# Side-chain swaps in an antibody against a Bartonella ribbon-helix-helix protein

The starting design was an antibody Fv modelled against a ribbon-helix-helix domain-containing protein from Bartonella.

Target sequence: MHENNPIDWKKAVPRKISVRIGGHTTSVSLEQPFLDILKAIARKKGQSLAFIITDFDSKRPQKASLSASLRVYALQYVLTQRL

Starting design: VH: EVQLQESGPSLVKPSQTLSLTCSVTGDSVEVLFWSWIRKFPGNKLEYMGYILLKYFIYYHPSLKSRISITRDTSKNQHYLQLSSVTTEDTATYYCANLAKPYWGEGTLVTVSA VL: DIVLTQSPATLSVTPGDSVSLSCRASQSVGNWLHWYQQKSHESPRLLIKYVKQRVSGIPSRFSGSGSGTDFTLSINSVETEDFGMYFCQQSAGLNYTFGGGTKLEIK

All structures and binding effects here were computed, so they are plausible guesses rather than measurements. Residues are numbered sequentially along each chain, not by an antibody scheme.

The heavy chain lay across the target's helices. Its V31 rested against target A40 and Y77, and its F33 against target V78, Q81 and R82. Heavy-chain D27 and E30 formed salt bridges with target K44 and R43, respectively, while heavy-chain Y55 hydrogen-bonded to target D36. The light chain gathered around the target's last residues, R82 and L83.

Each candidate was built on the best design so far, called the template.

## Heavy-chain Y55S, light-chain Y96E

Swapping heavy-chain Y to S at position 55 and light-chain Y to E at position 96 reduced predicted target engagement. The tyrosines had hydrogen-bonded to target D36 and R82, respectively. Shorter replacements may have failed to reach those partners, but no reliable pose emerged to show it.

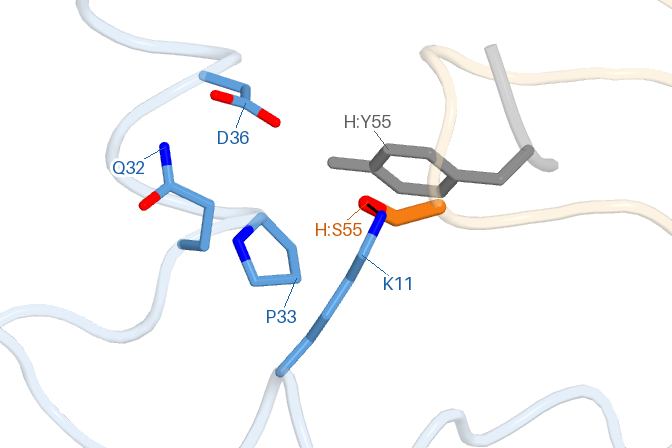
Heavy-chain Y to S at position 55, with the old side chain gray, the new one orange and target K11, P33 and D36 blue. Only one of the repeated predictions is pictured each time, with dashes for its possible hydrogen bonds; some don't hold up in repeat predictions, and the text doesn't count them.

## Heavy-chain L98R, light-chain L94Y

Heavy-chain L to R at position 98 and light-chain L to Y at position 94 made the modelled binder less sticky. The leucines had rested on target L83 and grazed target R82, respectively. The new pose was uncertain, though arginine plausibly suited neither a hydrophobic partner nor a nearby positive charge.

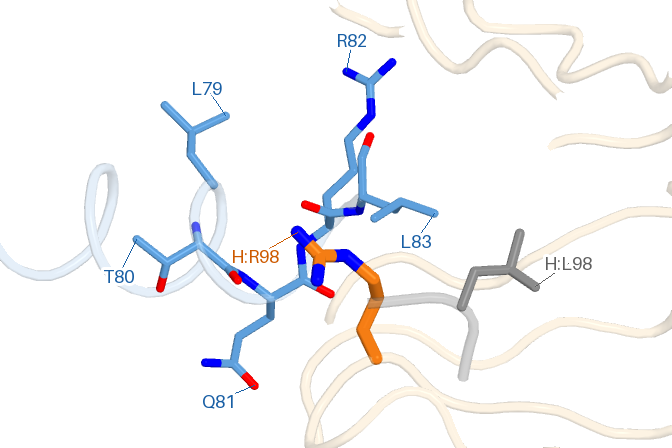
Heavy-chain L to R at position 98, overlaid on the earlier pose, with target Q81, R82 and L83.

## Heavy-chain Y58F, light-chain W32D

The binder was changed by heavy-chain Y to F at position 58 and light-chain W to D at position 32. Weaker predicted binding followed. The tyrosine had touched target N4 and the tryptophan target L83. Aspartate would cover a leucine poorly, but without a dependable pose neither swap could be blamed.

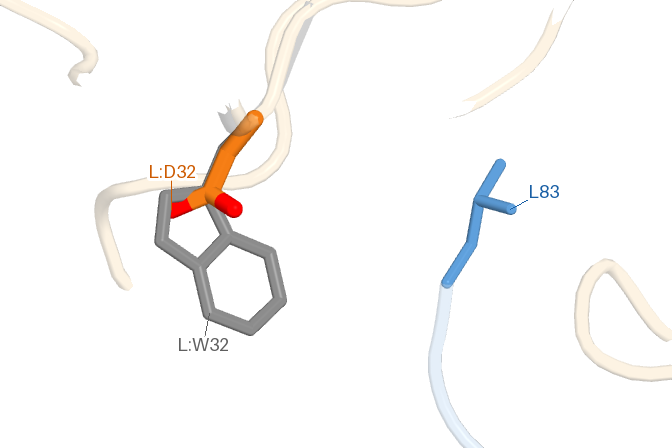
Light-chain W to D at position 32, overlaid on the earlier pose, with target L83.

## Heavy-chain D27T, F33Y and L53P

Relative to the template, heavy-chain D to T at position 27, F to Y at position 33 and L to P at position 53 strongly disfavored predicted complex formation. The new contacts were unresolved. Threonine lacked the charge that had paired with target K44, tyrosine added a hydroxyl near target V78, and proline may have distorted the loop beside target D36 and I37.

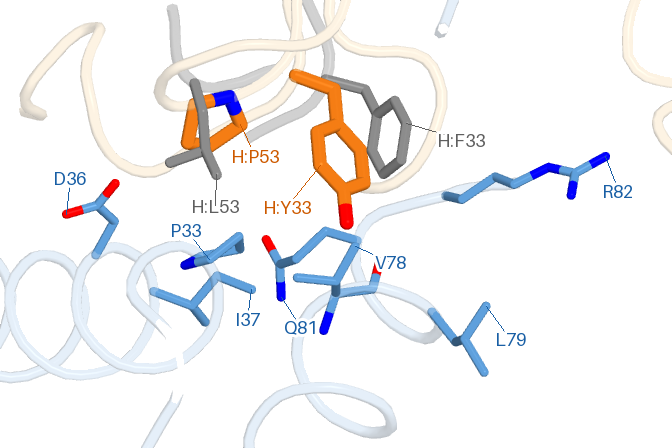
Heavy-chain F to Y at position 33 and L to P at position 53, overlaid on the earlier pose, with target I37, V78 and R82.

## Heavy-chain L53Y and Y58F, light-chain Y50L

Heavy-chain L to Y at position 53 and Y to F at position 58, with light-chain Y to L at position 50, lowered predicted engagement. The original residues had met target D36 and I37, N4, and L83, respectively. No trustworthy pose resulted, leaving crowding near I37 and thinner cover over L83 as possibilities.

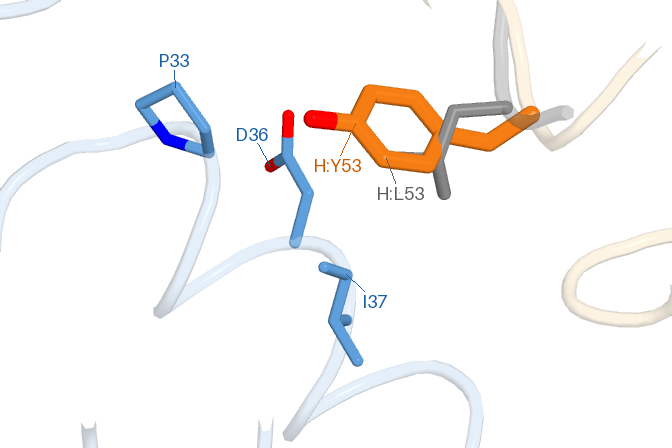
Heavy-chain L to Y at position 53, with target P33, D36 and I37.

## Heavy-chain F33H and Y58F

Heavy-chain F to H at position 33 and Y to F at position 58 left the binder less sticky in the prediction. Its placement was unclear. The more polar histidine may have been a poor substitute against target V78, Q81 and R82, although the swap beside target N4 could also have contributed.

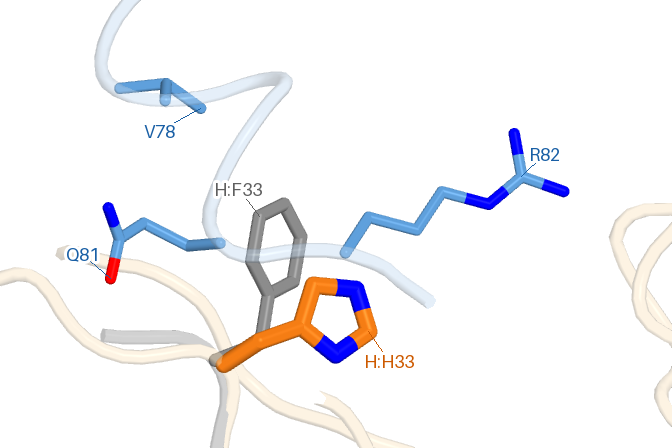
Heavy-chain F to H at position 33, with target V78, Q81 and R82.

## Heavy-chain V31L, L32H and F56L

This candidate carried heavy-chain V to L at position 31, L to H at position 32 and F to L at position 56. The predicted result was enhanced binding.

The longer heavy-chain L31 kept target A40 and Y77 and also reached I37 and I41, apparently filling a hydrophobic patch more fully. Heavy-chain H32 replaced simple packing against target Q81 with hydrogen bonds to K44 and Q81. Heavy-chain L56 gave up contact with target P33, while neighboring Y55 settled against target D36. No swap was isolated, and all three entered the template.

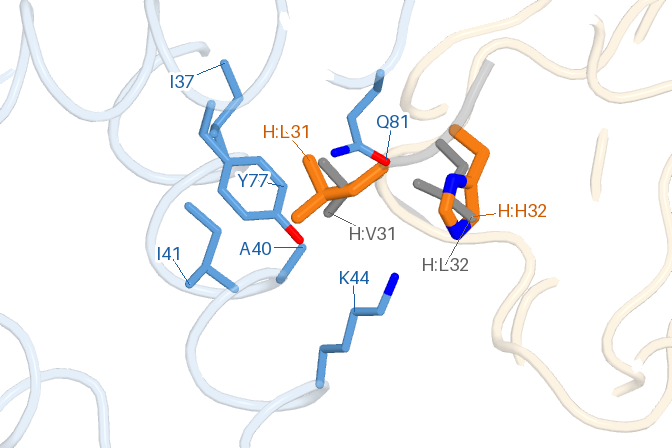
Heavy-chain V to L at position 31 and L to H at position 32, with target I37, I41, K44 and Q81.

## Heavy-chain L31Q and F33L

Against the new template, heavy-chain L to Q at position 31 and F to L at position 33 sharply disfavored the computed complex. No clear pose emerged. A polar amide probably suited the patch around target A40, I41 and Y77 poorly, and leucine lacked the broad ring that had spanned target V78, Q81 and R82.

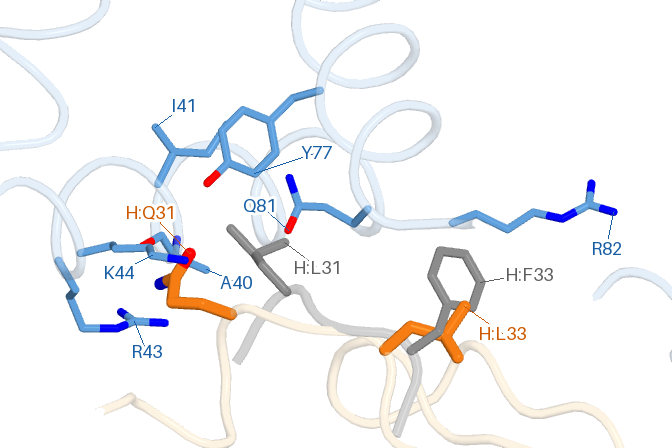
Heavy-chain L to Q at position 31 and F to L at position 33, overlaid on the earlier pose, with target A40, Y77 and R82.

## Heavy-chain L31F, light-chain A92V

Heavy-chain L to F at position 31 and light-chain A to V at position 92 reduced modelled engagement. The phenylalanine touched target A40 and K44 but missed I37, I41 and Y77, suggesting that it could not fit where leucine had. Heavy-chain D27 and H32 also lost their bonds to target K44. Light-chain position 92 made no lasting contact before or after.

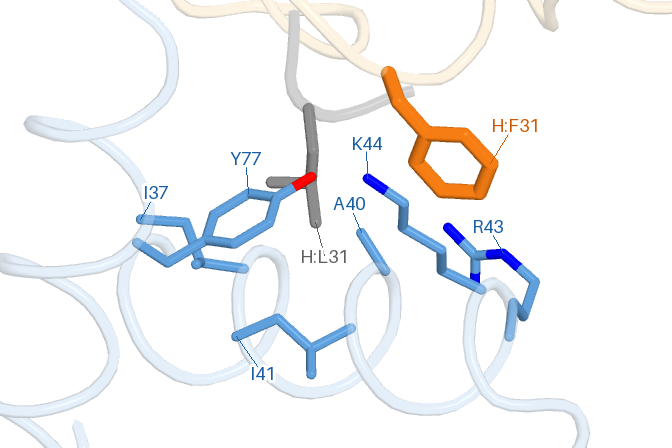
Heavy-chain L to F at position 31, with target A40, I41, K44 and Y77.

## Heavy-chain F33P and Y55N, light-chain S91T

Heavy-chain F to P at position 33 and Y to N at position 55, plus light-chain S to T at position 91, rendered the modelled binder far less sticky. The rings had covered the patches around target V78 and P33, and the serine had hydrogen-bonded to target R82 and L83. Disturbing all three sites probably removed too much support, though the new arrangement was uncertain.

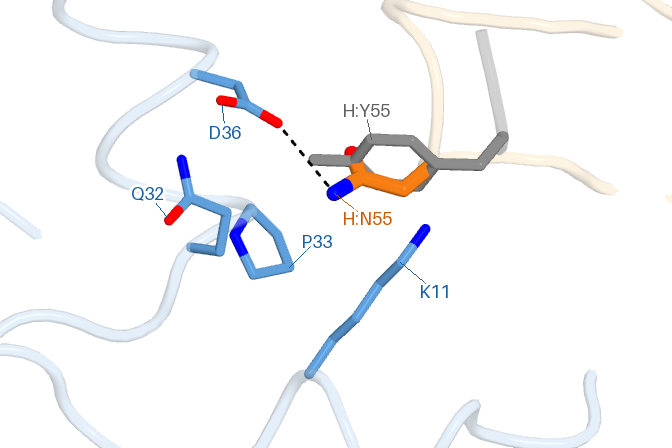
Heavy-chain Y to N at position 55, with target K11, P33 and D36.

## Heavy-chain L52E and L53P

The swaps were heavy-chain L to E at position 52 and L to P at position 53. Predicted binding was greatly impaired. The leucines had leaned on target V78 and D36, respectively. The complex could not be placed reliably, but charge beside valine and a constrained loop backbone were plausible costs.

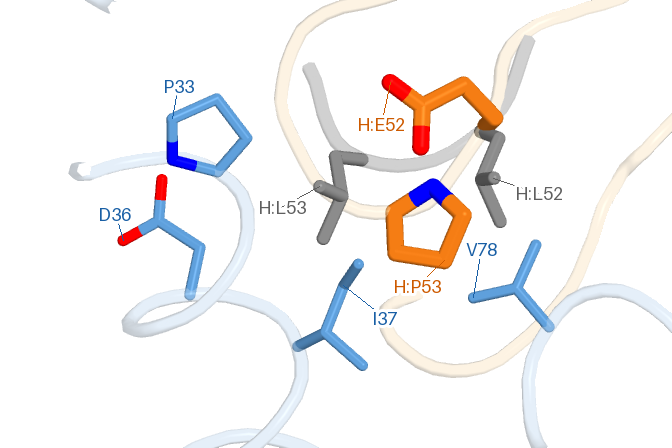
Heavy-chain L to E at position 52 and L to P at position 53, overlaid on the earlier pose, with target D36 and V78.

## Heavy-chain Y55F and A99P

Relative to the template, heavy-chain Y to F at position 55 and A to P at position 99 strongly disfavored predicted complex formation. Phenylalanine lacked tyrosine's hydroxyl for bonding to target D36, and proline may have strained the loop against target R82 and L83. The pose was too uncertain to separate these explanations.

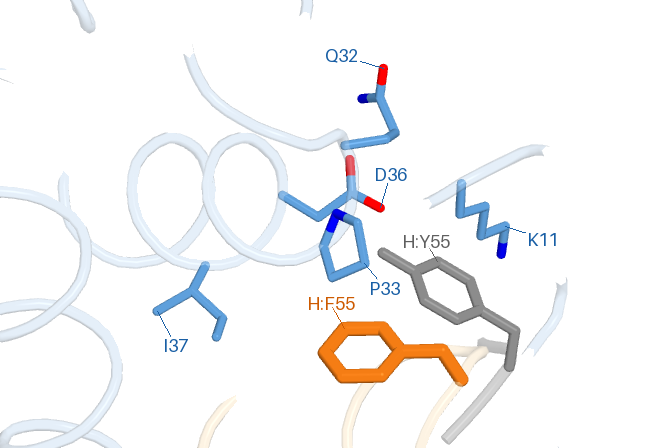
Heavy-chain Y to F at position 55, with target K11, P33 and D36.

## Heavy-chain L31F and Y58R

Heavy-chain L to F at position 31 and Y to R at position 58 lowered computed engagement. Phenylalanine again missed target I37, I41 and Y77, and the same bonds to target K44 disappeared. Heavy-chain Y55 also lost packing against target D36. Arginine only brushed target N4 and N5, as tyrosine had, so the ring at position 31 was the likelier cause.

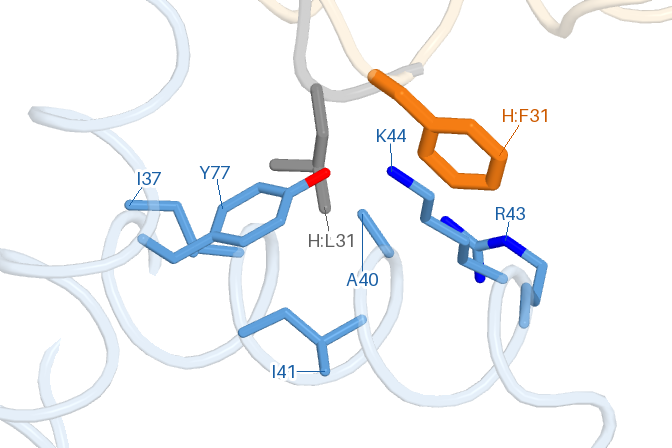
Heavy-chain L to F at position 31, with target I37, A40, K44 and Y77.

## Heavy-chain V29I, light-chain L94D

Heavy-chain V to I at position 29 and light-chain L to D at position 94 made the binder stickier in the prediction. Neither position held a steady target contact before or after, and heavy-chain D27 lost its salt bridge to target K44. The contacts did not explain the gain. Both swaps were carried forward.

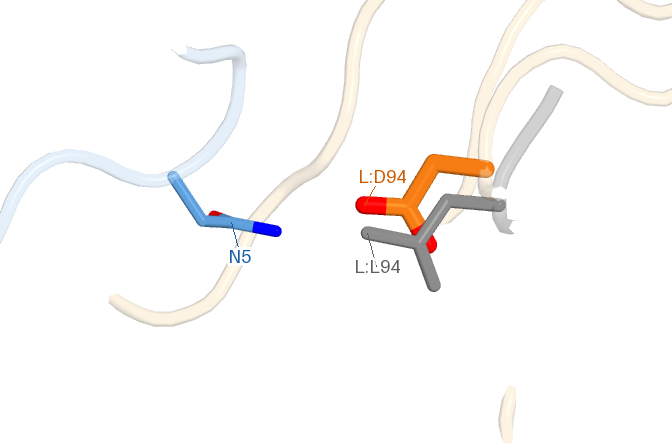
Light-chain L to D at position 94, with target N5.

## Heavy-chain L52F, light-chain W32K

The binder received heavy-chain L to F at position 52 and light-chain W to K at position 32. Stronger predicted binding followed, and both swaps joined the template.

Phenylalanine kept the contact with target V78, perhaps covering it better, while lysine only grazed target L83. Heavy-chain D27 regained its salt bridge. The gain came despite heavy-chain K54 approaching the like-charged target K11, and despite heavy-chain E30, L31 and H32 losing interactions with target K44, I37 and Q81, respectively.

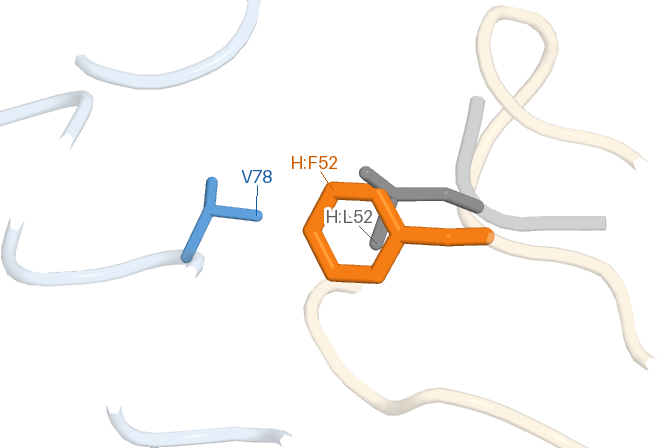
Heavy-chain L to F at position 52, with target V78.

## Heavy-chain H32Y and F33Q

Compared with the template, heavy-chain H to Y at position 32 and F to Q at position 33 seemed to disfavor the modelled complex. Position 32 still only skimmed target K44 and Q81. Glutamine traded packing across target V78, Q81 and R82 for a hydrogen bond to R82.

Target R82 also gained contacts with heavy-chain Y50 and F52 but lost its bond to light-chain Y96, and heavy-chain K54 left target K11 to pair with D36. The new interactions apparently could not replace the ring's packing.

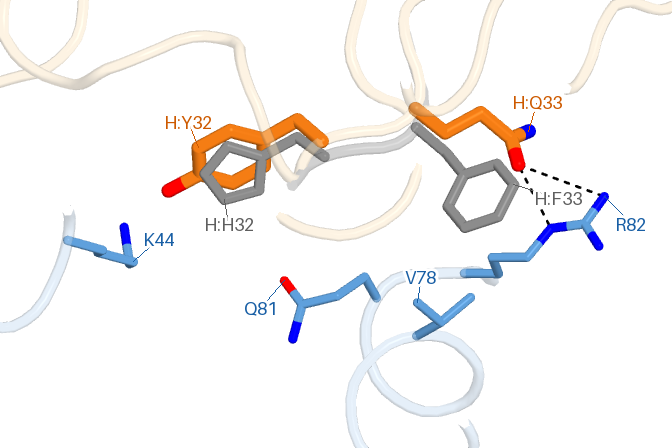
Heavy-chain H to Y at position 32 and F to Q at position 33, with target K44, V78, Q81 and R82.

## Heavy-chain Y55F and A99P, revisited

On this later template, heavy-chain Y to F at position 55 and A to P at position 99 again greatly reduced predicted engagement. Phenylalanine lay against target P33 and I37, losing K11 and the hydrogen bond to D36. Proline retained target R82 and L83, but a salt bridge that light-chain D94 had by then formed with R82 disappeared. Either polar loss could have mattered.

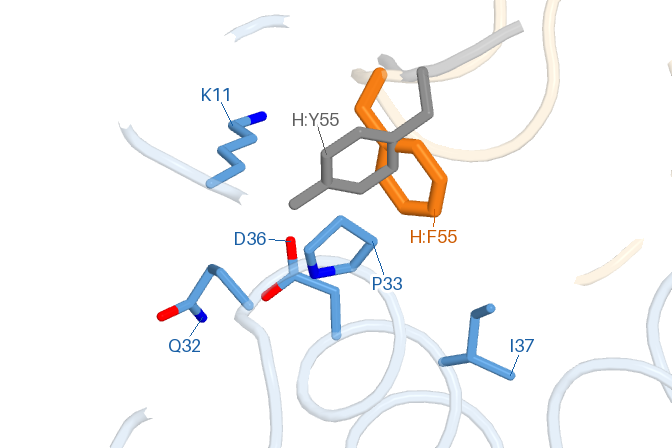
Heavy-chain Y to F at position 55, with target K11, P33, D36 and I37.

## Heavy-chain L53S and P101S

Heavy-chain L to S at position 53 and P to S at position 101 rendered the modelled binder stickier, and both were kept. The leucine had only grazed target I37, and neither the proline nor the serines made steady contact. Heavy-chain Y55 lost packing against target D36 but kept its hydrogen bond. The loops may have relaxed, though the contacts offered no explanation.

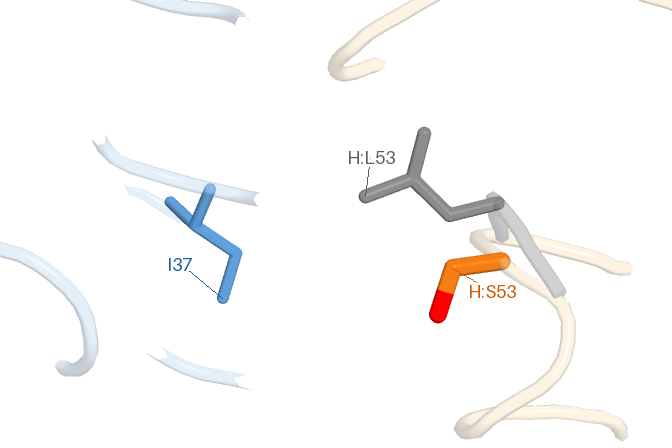
Heavy-chain L to S at position 53, with target I37.

## The resulting design

That last candidate was the best overall, with predicted binding far better than the starting design's.

Final design: VH: EVQLQESGPSLVKPSQTLSLTCSVTGDSIELHFWSWIRKFPGNKLEYMGYIFSKYLIYYHPSLKSRISITRDTSKNQHYLQLSSVTTEDTATYYCANLAKSYWGEGTLVTVSA VL: DIVLTQSPATLSVTPGDSVSLSCRASQSVGNKLHWYQQKSHESPRLLIKYVKQRVSGIPSRFSGSGSGTDFTLSINSVETEDFGMYFCQQSAGDNYTFGGGTKLEIK

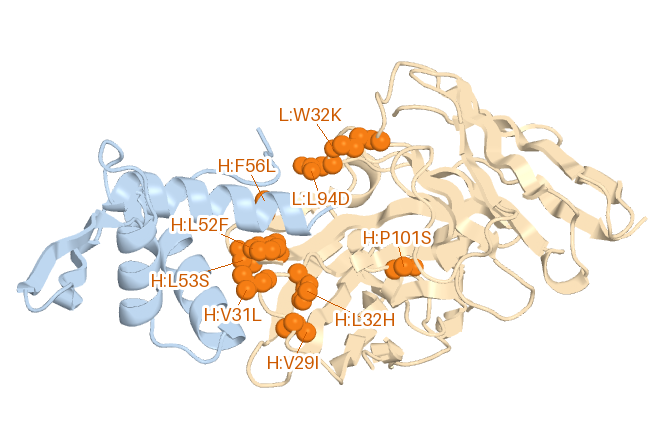
The whole final complex, with the target pale blue, the binder pale orange and side chains that differ from the start as orange spheres.

## What the predictions favored

The predictions favored hydrophobic side chains fitted to the target's helices: leucine at heavy-chain position 31 against target A40, I41 and Y77, and phenylalanines at heavy-chain positions 33 and 52 around target V78. Heavy-chain Y55 supplied both a ring for target K11 and P33 and a hydroxyl for D36. Every candidate that replaced heavy-chain F33 or Y55 fared worse, although swaps always came in groups, so individual preferences remained inferences.

Around this core, acidic residues met the target's positive charges, with heavy-chain D27 and E30 facing K44 and R43, and light-chain D94 facing R82. Light-chain Y96 also bonded to target R82, while light-chain H34, Y50 and S91 held target L83. Backbone hydrogen bonds tied heavy-chain I57 and Y59 to target N5 and N4.

In the heavy chain, the predictions argued against a bulky ring or polar amide at position 31, charge at positions 52 and 98, and proline at positions 33, 53 and 99. They tolerated serine at heavy-chain position 53 and lysine at light-chain position 32, suggesting that those starting contacts could be spared while the core stayed intact.